Scientist: What is the target here, and what are we starting from?

Colleague: The target is a gamma carbonic anhydrase family protein, perhaps one domain of it. The binder is a 63-residue minibinder. Every pose and every verdict on binding below comes from computation; none of it is measured.

Scientist: These are the two sequences.
Target: MKDTNKQHMPSIAESAFIAWNAHVCGDAELAEHTSVWFSATVRADIAPIKIGKNSNIQDNAVVHVDENIPCIVGENVTVGHGAILHSCTVKNGSTIGMGAIVLNEAVIEENSMVGAGALVTQGKTFPAGSLILGSPAKAVRSLTDEEIKAMKKNTENYVRHAAEEKERQKNRE
Starting binder: MSVFEQLVAHYGPEEAEEVYREASELARERGETDEERDQRIAFAFTLAFNGDADLLRRLLRSR

Computed backbone of the complex, before any changes:
Amino acid sequence: MKDTNKQHMPSIAESAFIAWNAHVCGDAELAEHTSVWFSATVRADIAPIKIGKNSNIQDNAVVHVDENIPCIVGENVTVGHGAILHSCTVKNGSTIGMGAIVLNEAVIEENSMVGAGALVTQGKTFPAGSLILGSPAKAVRSLTDEEIKAMKKNTENYVRHAAEEKERQKNRE
Amino acid sequence: MSVFEQLVAHYGPEEAEEVYREASELARERGETDEERDQRIAFAFTLAFNGDADLLRRLLRSR
Repeated sequence: MKDTNKQHMPSIAESAFIAWNAHVCGDAELAEHTSVWFSATVRADIAPIKIGKNSNIQDNAVVHVDENIPCIVGENVTVGHGAILHSCTVKNGSTIGMGAIVLNEAVIEENSMVGAGALVTQGKTFPAGSLILGSPAKAVRSLTDEEIKAMKKNTENYVRHAAEEKERQKNRE
Repeated sequence: MSVFEQLVAHYGPEEAEEVYREASELARERGETDEERDQRIAFAFTLAFNGDADLLRRLLRSR
């Protein structure tokens, strides 16, 4: 079996935090102030993965791809613990809840939330600013401005936490 | 899995019942249906993934 991205090294911004036991490999581009947390996997072995600035990939989350179908995570995105993103697009300011699954060619438009444990099936998209719940997932309503502000604040908190953890990890041992 | 079952699994039955009671009181004050209440709980739970029930309650009160 040939890994078409086997020789490609990730491009990771200096400000990014990569946990000591996370895996980031292949054609992965991680922008400024991104973070990949404990036991998470970002595996761009057979198509590219891009993760925009200030975005976080939390504990045990998986970002993977099918051949020729990239996975694009925008700016200011939170990808919750144990979530699975597979060849999908998650646009700026969105939150992917813990344990959610977002499948090939689904598009999560800007400032949307995929609820914890939801399953967004292949090729689905929803209006920007949607609350997306269920398995299979549906847009159940628009998010309010206050809800979007809360999501943005949470992502900003993770940028600070990542900087702190990066310093702690650097001083470990 | 229902929203209540998710709360029970995460916080235990006592805390889950308290969250549901508070959310139901807020729903009554705001004229929300049971479905709208549950959607607000789902939002708060999703955002408060590492937090205790106090963080979730704060998020329930936000608009």
Where do they meet?

Colleague: The target offers a mostly greasy surface: M113, L133 and V140 on strands, M98, A116 and L143 in loops, and A150 and M151 on a helix. Polar groups sit around it, including H81, E147 and Y158. The binder's third helix covers most of this. F43 reaches M113, L143, E147 and M151, A42 meets L133, F45 meets A116, and L47 lies against M113, A150, M151 and N154. Each trial changes the incumbent, and a variant replaces it, with all its substitutions, only if it is predicted to bind better.

Scientist: Start with A44->Y/T46->Q. A44 has no steady target contact. T46 touches M113 and G115, and its side chain hydrogen-bonds to the backbone of A116. Does the pair raise binding?

Colleague: It doesn't; predicted binding drops sharply, and the incumbent stays. The model finds no dependable placement for the variant, so there are no new contacts to read. Glutamine's extra length may be awkward where T46 sat, but the trial can't separate the two substitutions.

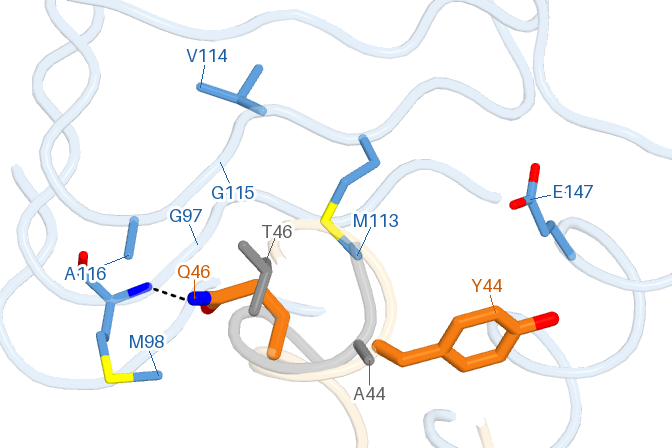
Close-up of A44->Y/T46->Q near target residues M113, G115, A116 and E147, with the old side chains gray, the new ones orange and the target blue. The close-ups each come from a single predicted structure, whose polar contacts are dashed; the text counts only contacts that most of the models share.

Scientist: Next, Q39->A/F49->P. Q39 rests on V140, while F49 meets H81, M98 and Y158. Enhancing, neutral or detrimental for affinity?

Colleague: Detrimental, by prediction, so the incumbent holds. A39 makes only light contact with L131, L133, V140 and R141, and P49 keeps M98 alone. F43 picks up L131. Both new side chains are smaller, which probably leaves the target less well covered.

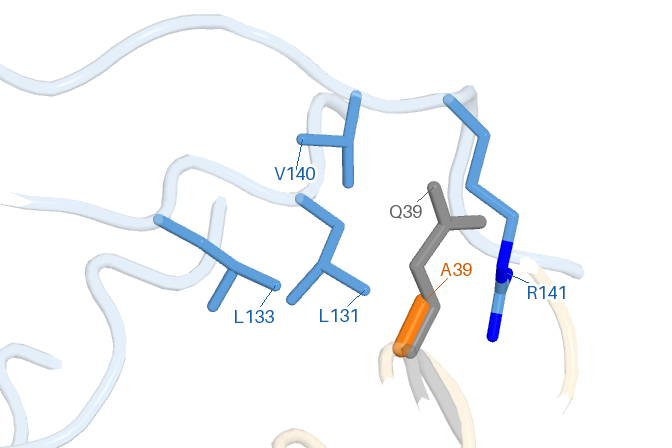
Close-up of Q39->A near target residues L131, L133, V140 and R141.

Scientist: What does F43->L/L59->I do to binding? F43 has its four contacts, M113, L143, E147 and M151; L59 just grazes A150.

Colleague: It weakens modelled binding severely, and neither substitution is kept. No trustworthy pose emerges. Leucine is smaller than phenylalanine and has no ring, which may matter at a residue with so many contacts, though L59->I could share the blame.

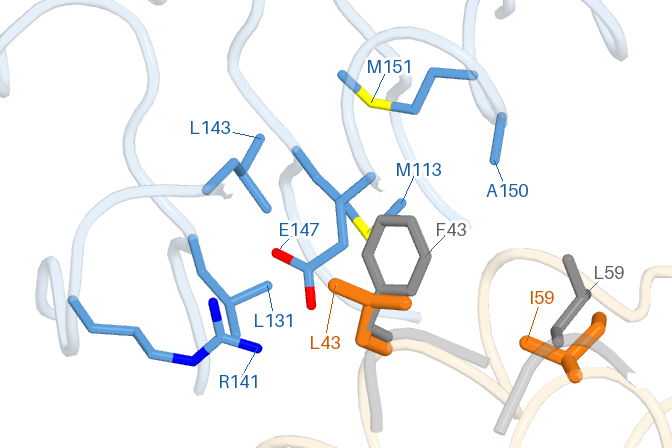
Close-up of F43->L/L59->I near target residues M113, L143, E147, A150 and M151.

Scientist: Could F43->I/R63->Y cost the binder some of its grip? F43 is as before, and R63 hydrogen-bonds through its own backbone to T144.

Colleague: Yes, the predicted grip loosens greatly, and the incumbent is unchanged. Again the model can't settle the complex. Isoleucine also lacks the aromatic ring, a plausible handicap, but R63->Y came along with it.

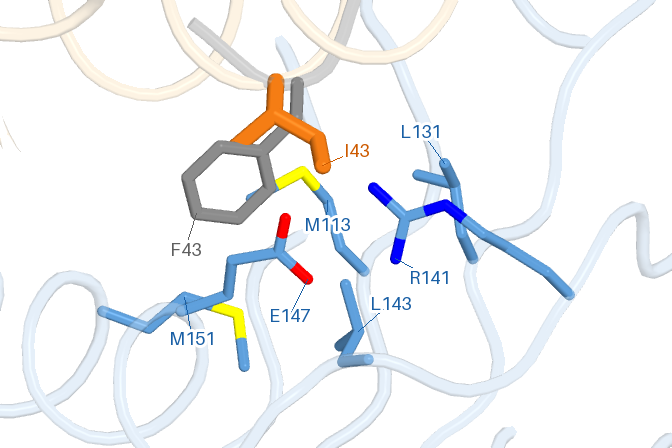
Close-up of F43->I near target residues M113, L143, E147 and M151.

Scientist: Then take F43->Y alone, which keeps a ring at that spot. Claim: this variant is a better binder than the incumbent. Agree?

Colleague: Disagree; it is predicted to bind worse, though not drastically, and F43 stays. Y43 touches M113, L131, L143 and E147, and its side chain gains a hydrogen bond to the backbone of E147, but contact with M151 is gone. The added hydroxyl may be a poor fit for a largely greasy patch, even with that new bond.

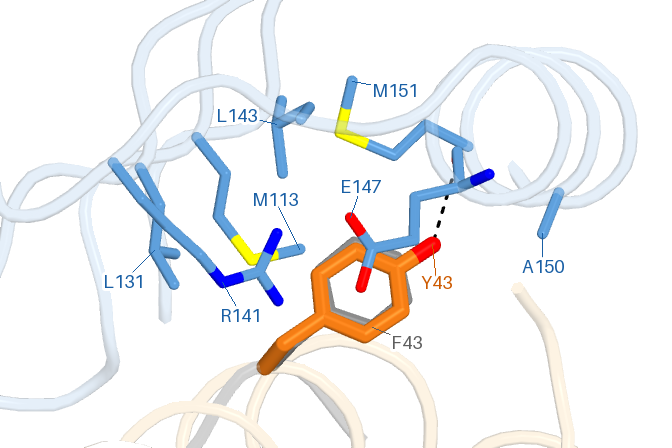
Close-up of F43->Y near target residues M113, L131, L143, E147 and M151.

Scientist: Now V8->L/T46->E. V8 has no steady target contact; T46 still has M113, G115 and the bond to A116's backbone. Does this raise binding?

Colleague: It doesn't; it lowers expected binding by a wide margin, and the incumbent remains. No reliable pose is available. A negative charge beside M113 is a likely problem, though V8->L can't be cleared.

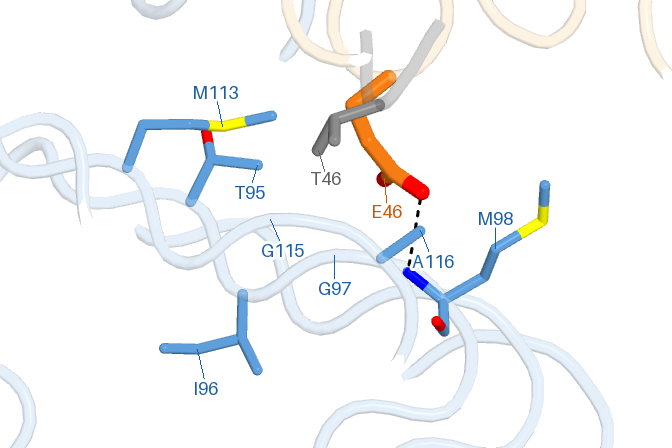
Close-up of T46->E near target residues G97, M98, M113, G115 and A116.

Scientist: How would you classify N50->D? N50 hydrogen-bonds to H81 and Y158.

Colleague: Enhancing, according to the prediction. D50 becomes part of the incumbent. The model shows it bonded to H81 but no longer to Y158, so counting contacts doesn't explain the gain. One possibility is charge: aspartate is negative, and histidine can carry a positive charge.

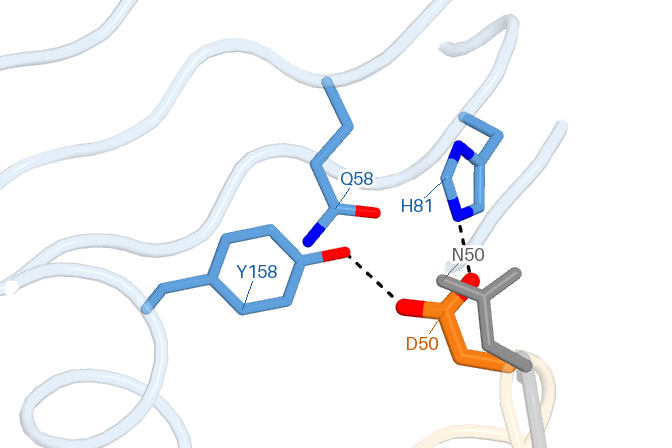
Close-up of N50->D near target residues H81 and Y158.

Scientist: What does Q6->W/T46->V do? Q6's side chain hydrogen-bonds to the backbone of A116, as T46's does, and T46 also touches M113 and G115.

Colleague: It strengthens predicted binding, and both substitutions carry forward. W6 lies against A116, and V46 reaches G97, M98, M113, G115 and A116. Two hydrogen bonds to A116 are given up for greasier contact, which probably suits this patch. How the credit divides is unknown.

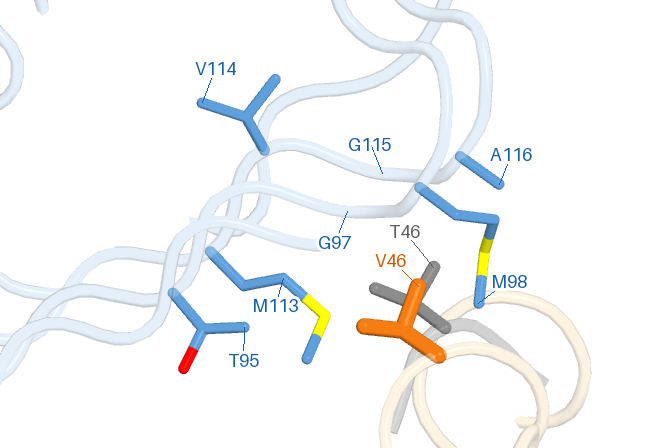
Close-up of T46->V near target residues G97, M98, M113, G115 and A116.

Scientist: Could D50->W/R63->Y cost some grip? In this incumbent D50 bonds to both H81 and Y158, and R63 has its backbone bond to T144.

Colleague: Yes, a great deal of it, by the model's estimate, so D50 and R63 stay. W50 touches H81 and Y158 and bonds to Y158, while Y63 meets E146 and A150. Those contacts look respectable, so they don't explain the drop. Losing the negative charge next to H81 may be part of it.

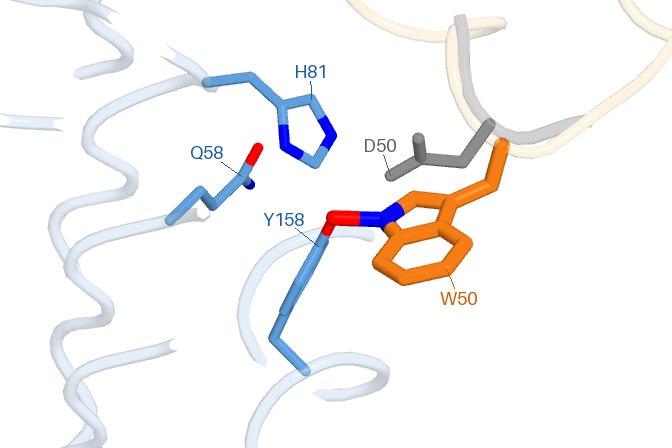
Close-up of D50->W near target residues H81 and Y158.

Scientist: Claim: the D50->P/L59->F variant beats the incumbent. D50 bonds to H81 and Y158, and L59 only brushes A150. Agree or disagree?

Colleague: Disagree; it is predicted to bind far worse, and the incumbent stands. The variant has no dependable pose. Proline's side chain can't form the hydrogen bonds aspartate makes, a reasonable suspect, with L59->F unresolved.

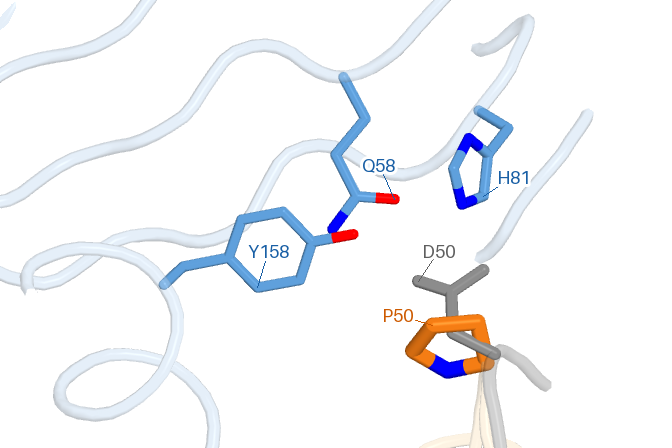
Close-up of D50->P, with the variant laid onto the earlier design's pose, near target residues H81 and Y158.

Scientist: Does F43->M/F49->R raise binding? F43 still meets M113, L143, E147 and M151, and F49 now meets H81 and M98.

Colleague: It doesn't; modelled binding falls steeply, and both phenylalanines stay. The predicted placement can't be trusted, so new contacts are unknown. Both substitutions remove an aromatic ring, which may be what hurts, but the trial doesn't say which matters more.

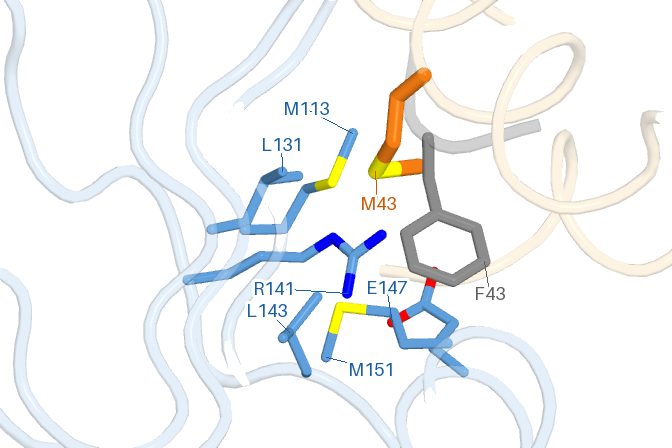
Close-up of F43->M near target residues M113, L143, E147 and M151.

Scientist: And W6->I/R63->H: enhancing, neutral or detrimental? W6 lies on A116, and R63 bonds to T144 through its backbone.

Colleague: Strongly detrimental, by prediction, so W6 and R63 are retained. I6 has only a faint touch on A116, H63 meets E147, and the whole binder shifts its pose. Isoleucine is smaller than tryptophan and may anchor less well there, but R63->H is tangled up in the result.

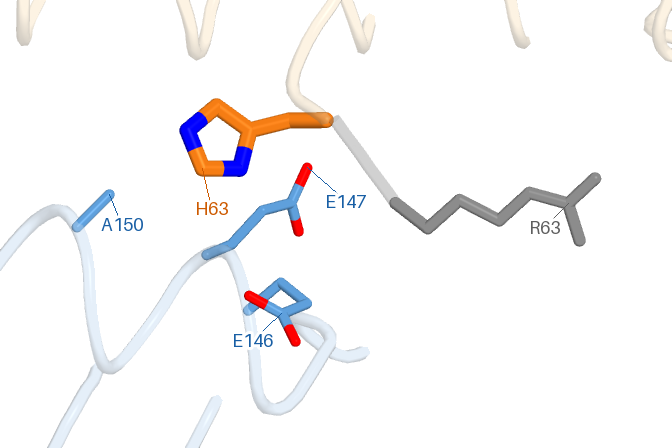
Close-up of R63->H near target residues E146, E147 and A150.

Scientist: What does L26->Q/A44->Y do to binding? Neither L26 nor A44 has a steady target contact.

Colleague: It strengthens predicted binding, and both join the incumbent. Q26 still touches nothing steadily, and Y44 lightly meets E147 and A150. F43 gains L131, but F45 loses M98, V46 loses A116, and R63 loses its bond to T144. Tyrosine's larger side chain may help by reaching the target, yet the contacts don't clearly account for the gain.

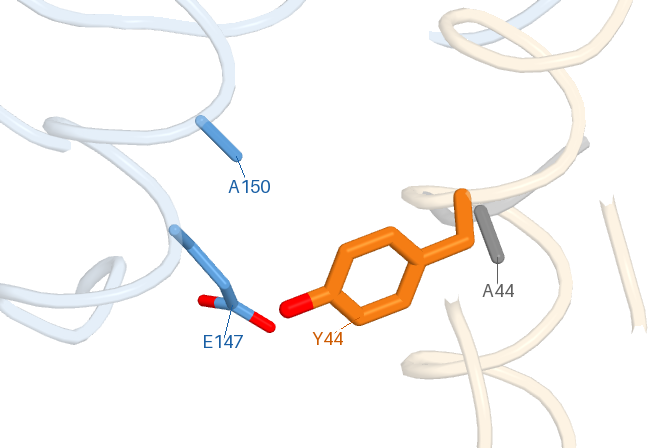
Close-up of A44->Y near target residues E147 and A150.

Scientist: Could H10->M cost the binder some grip? H10 has no steady target contact.

Colleague: Yes, the computed grip loosens, and H10 stays. M10 doesn't touch the target either. Elsewhere, V46 trades M98 for A116. Nothing in those contacts really explains the loss.

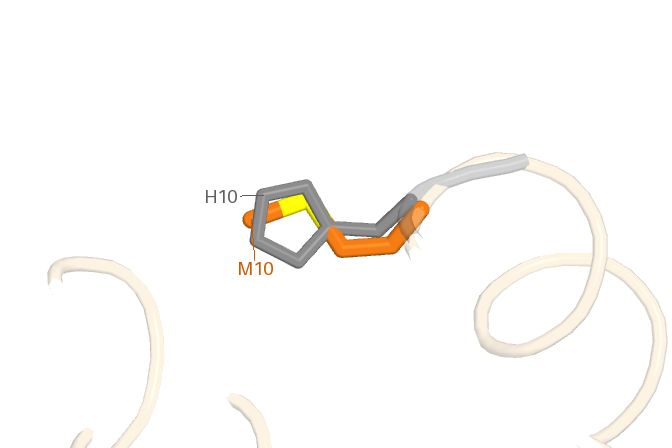
Close-up of H10->M, where no target residue is close enough to be drawn.

Scientist: Claim: Q39->F makes a better binder. Q39 now touches L131 and V140 and hydrogen-bonds to R141. Agree?

Colleague: Disagree; it is expected to bind much worse, and Q39 stays. The model gives no firm pose. Phenylalanine's side chain can't hydrogen-bond to R141 as glutamine's can, a likely part of the loss.

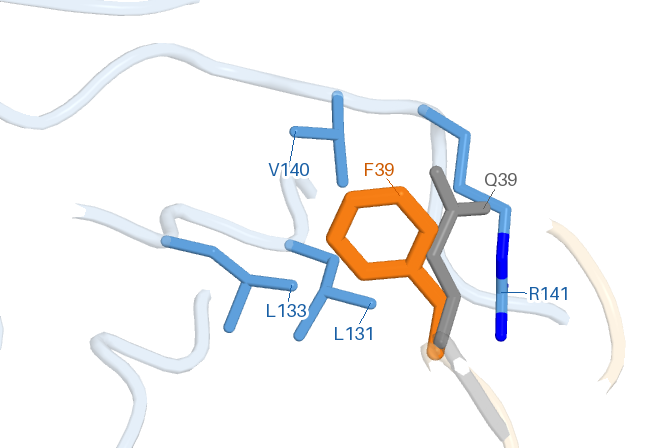
Close-up of Q39->F, with the variant laid onto the earlier design's pose, near target residues L131, V140 and R141.

Scientist: Does D50->L, on its own, raise binding? D50 has its bonds to H81 and Y158.

Colleague: It doesn't; predicted binding drops heavily, and D50 remains. L50 touches G80, H81 and M98, and its backbone bonds to Y158. F45 gains M98, while V46 swaps M98 for A116. Contact is plentiful, so the missing negative charge near H81 is the more plausible reason.

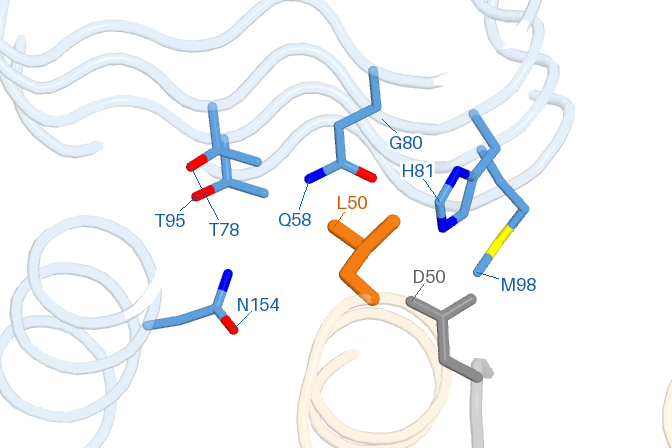
Close-up of D50->L, with the old binder laid onto the new pose, near target residues G80, H81 and M98.

Scientist: How about Q39->W, again set against contacts with L131, V140 and R141? Classify it.

Colleague: Detrimental, and by a large predicted margin; the incumbent keeps Q39. No confident placement comes out. Tryptophan is much bulkier than glutamine and lacks its amide group, and either difference could matter.

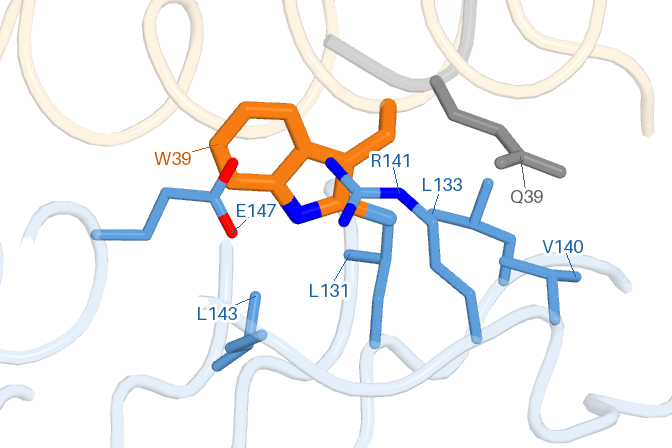
Close-up of Q39->W near target residues L131, V140 and R141.

Scientist: What does R63->F do? R63 now just skims E146.

Colleague: It weakens modelled binding badly, so R63 stays. The variant's pose is unreliable. Swapping a positive charge for a greasy ring near acidic E146 may be unfavorable, although R63's contact is slight.

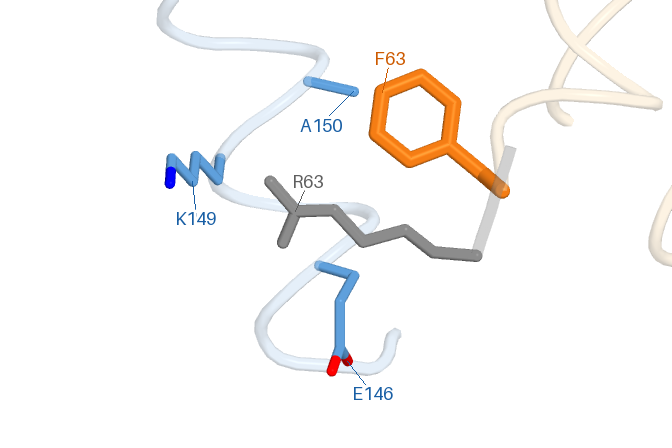
Close-up of R63->F near target residues E146 and A150.

Scientist: So which design comes out on top?

Colleague: The incumbent from the L26->Q/A44->Y trial. It carries Q6->W, L26->Q, A44->Y, T46->V and N50->D, and is predicted to bind far better than the starting design.
Final binder: MSVFEWLVAHYGPEEAEEVYREASEQARERGETDEERDQRIAFYFVLAFDGDADLLRRLLRSR

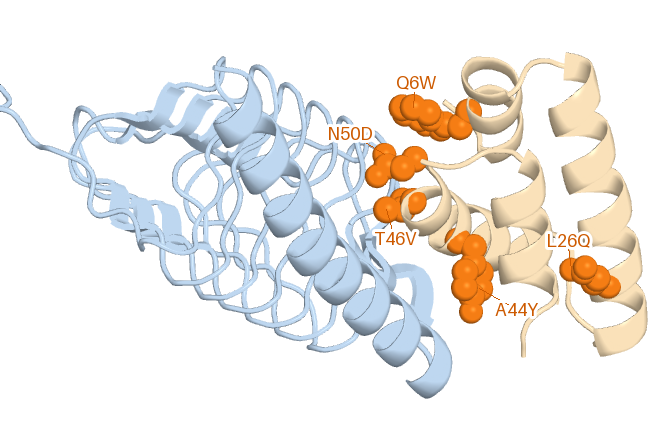
The whole final complex, with the target pale blue, the binder pale orange and the side chains that differ from the start shown as orange spheres.

Scientist: What does this target want from a binder, then?

Colleague: The predictions favor a greasy helix face with a few well-placed polar groups. At 43, keep phenylalanine, set among M113, L131, L143, E147 and M151. Tyrosine alone is worse there, and leucine, isoleucine and methionine all sit in losing pairs. At 46, valine against G97, M98, M113 and G115 appears in a winning pair, while glutamine and glutamate appear in losing ones.

Scientist: And the polar positions?

Colleague: Keep glutamine at 39, by L131, V140 and R141; phenylalanine and tryptophan each fail alone, and alanine loses in a pair. At 50, favor aspartate facing H81 and Y158: it beats asparagine, and leucine alone is far worse. Avoid phenylalanine at 63; tyrosine and histidine there also come in losing pairs.

Scientist: What remains uncertain?

Colleague: W6 against A116 and Y44 near E147 and A150 look useful, but each arrived with a partner. A42 and L47 also carry contacts, to L133 and to the M113, A150, M151 and N154 group, yet no substitution tests them. And H10->M is a caution: a residue that doesn't touch the target can still matter to the prediction.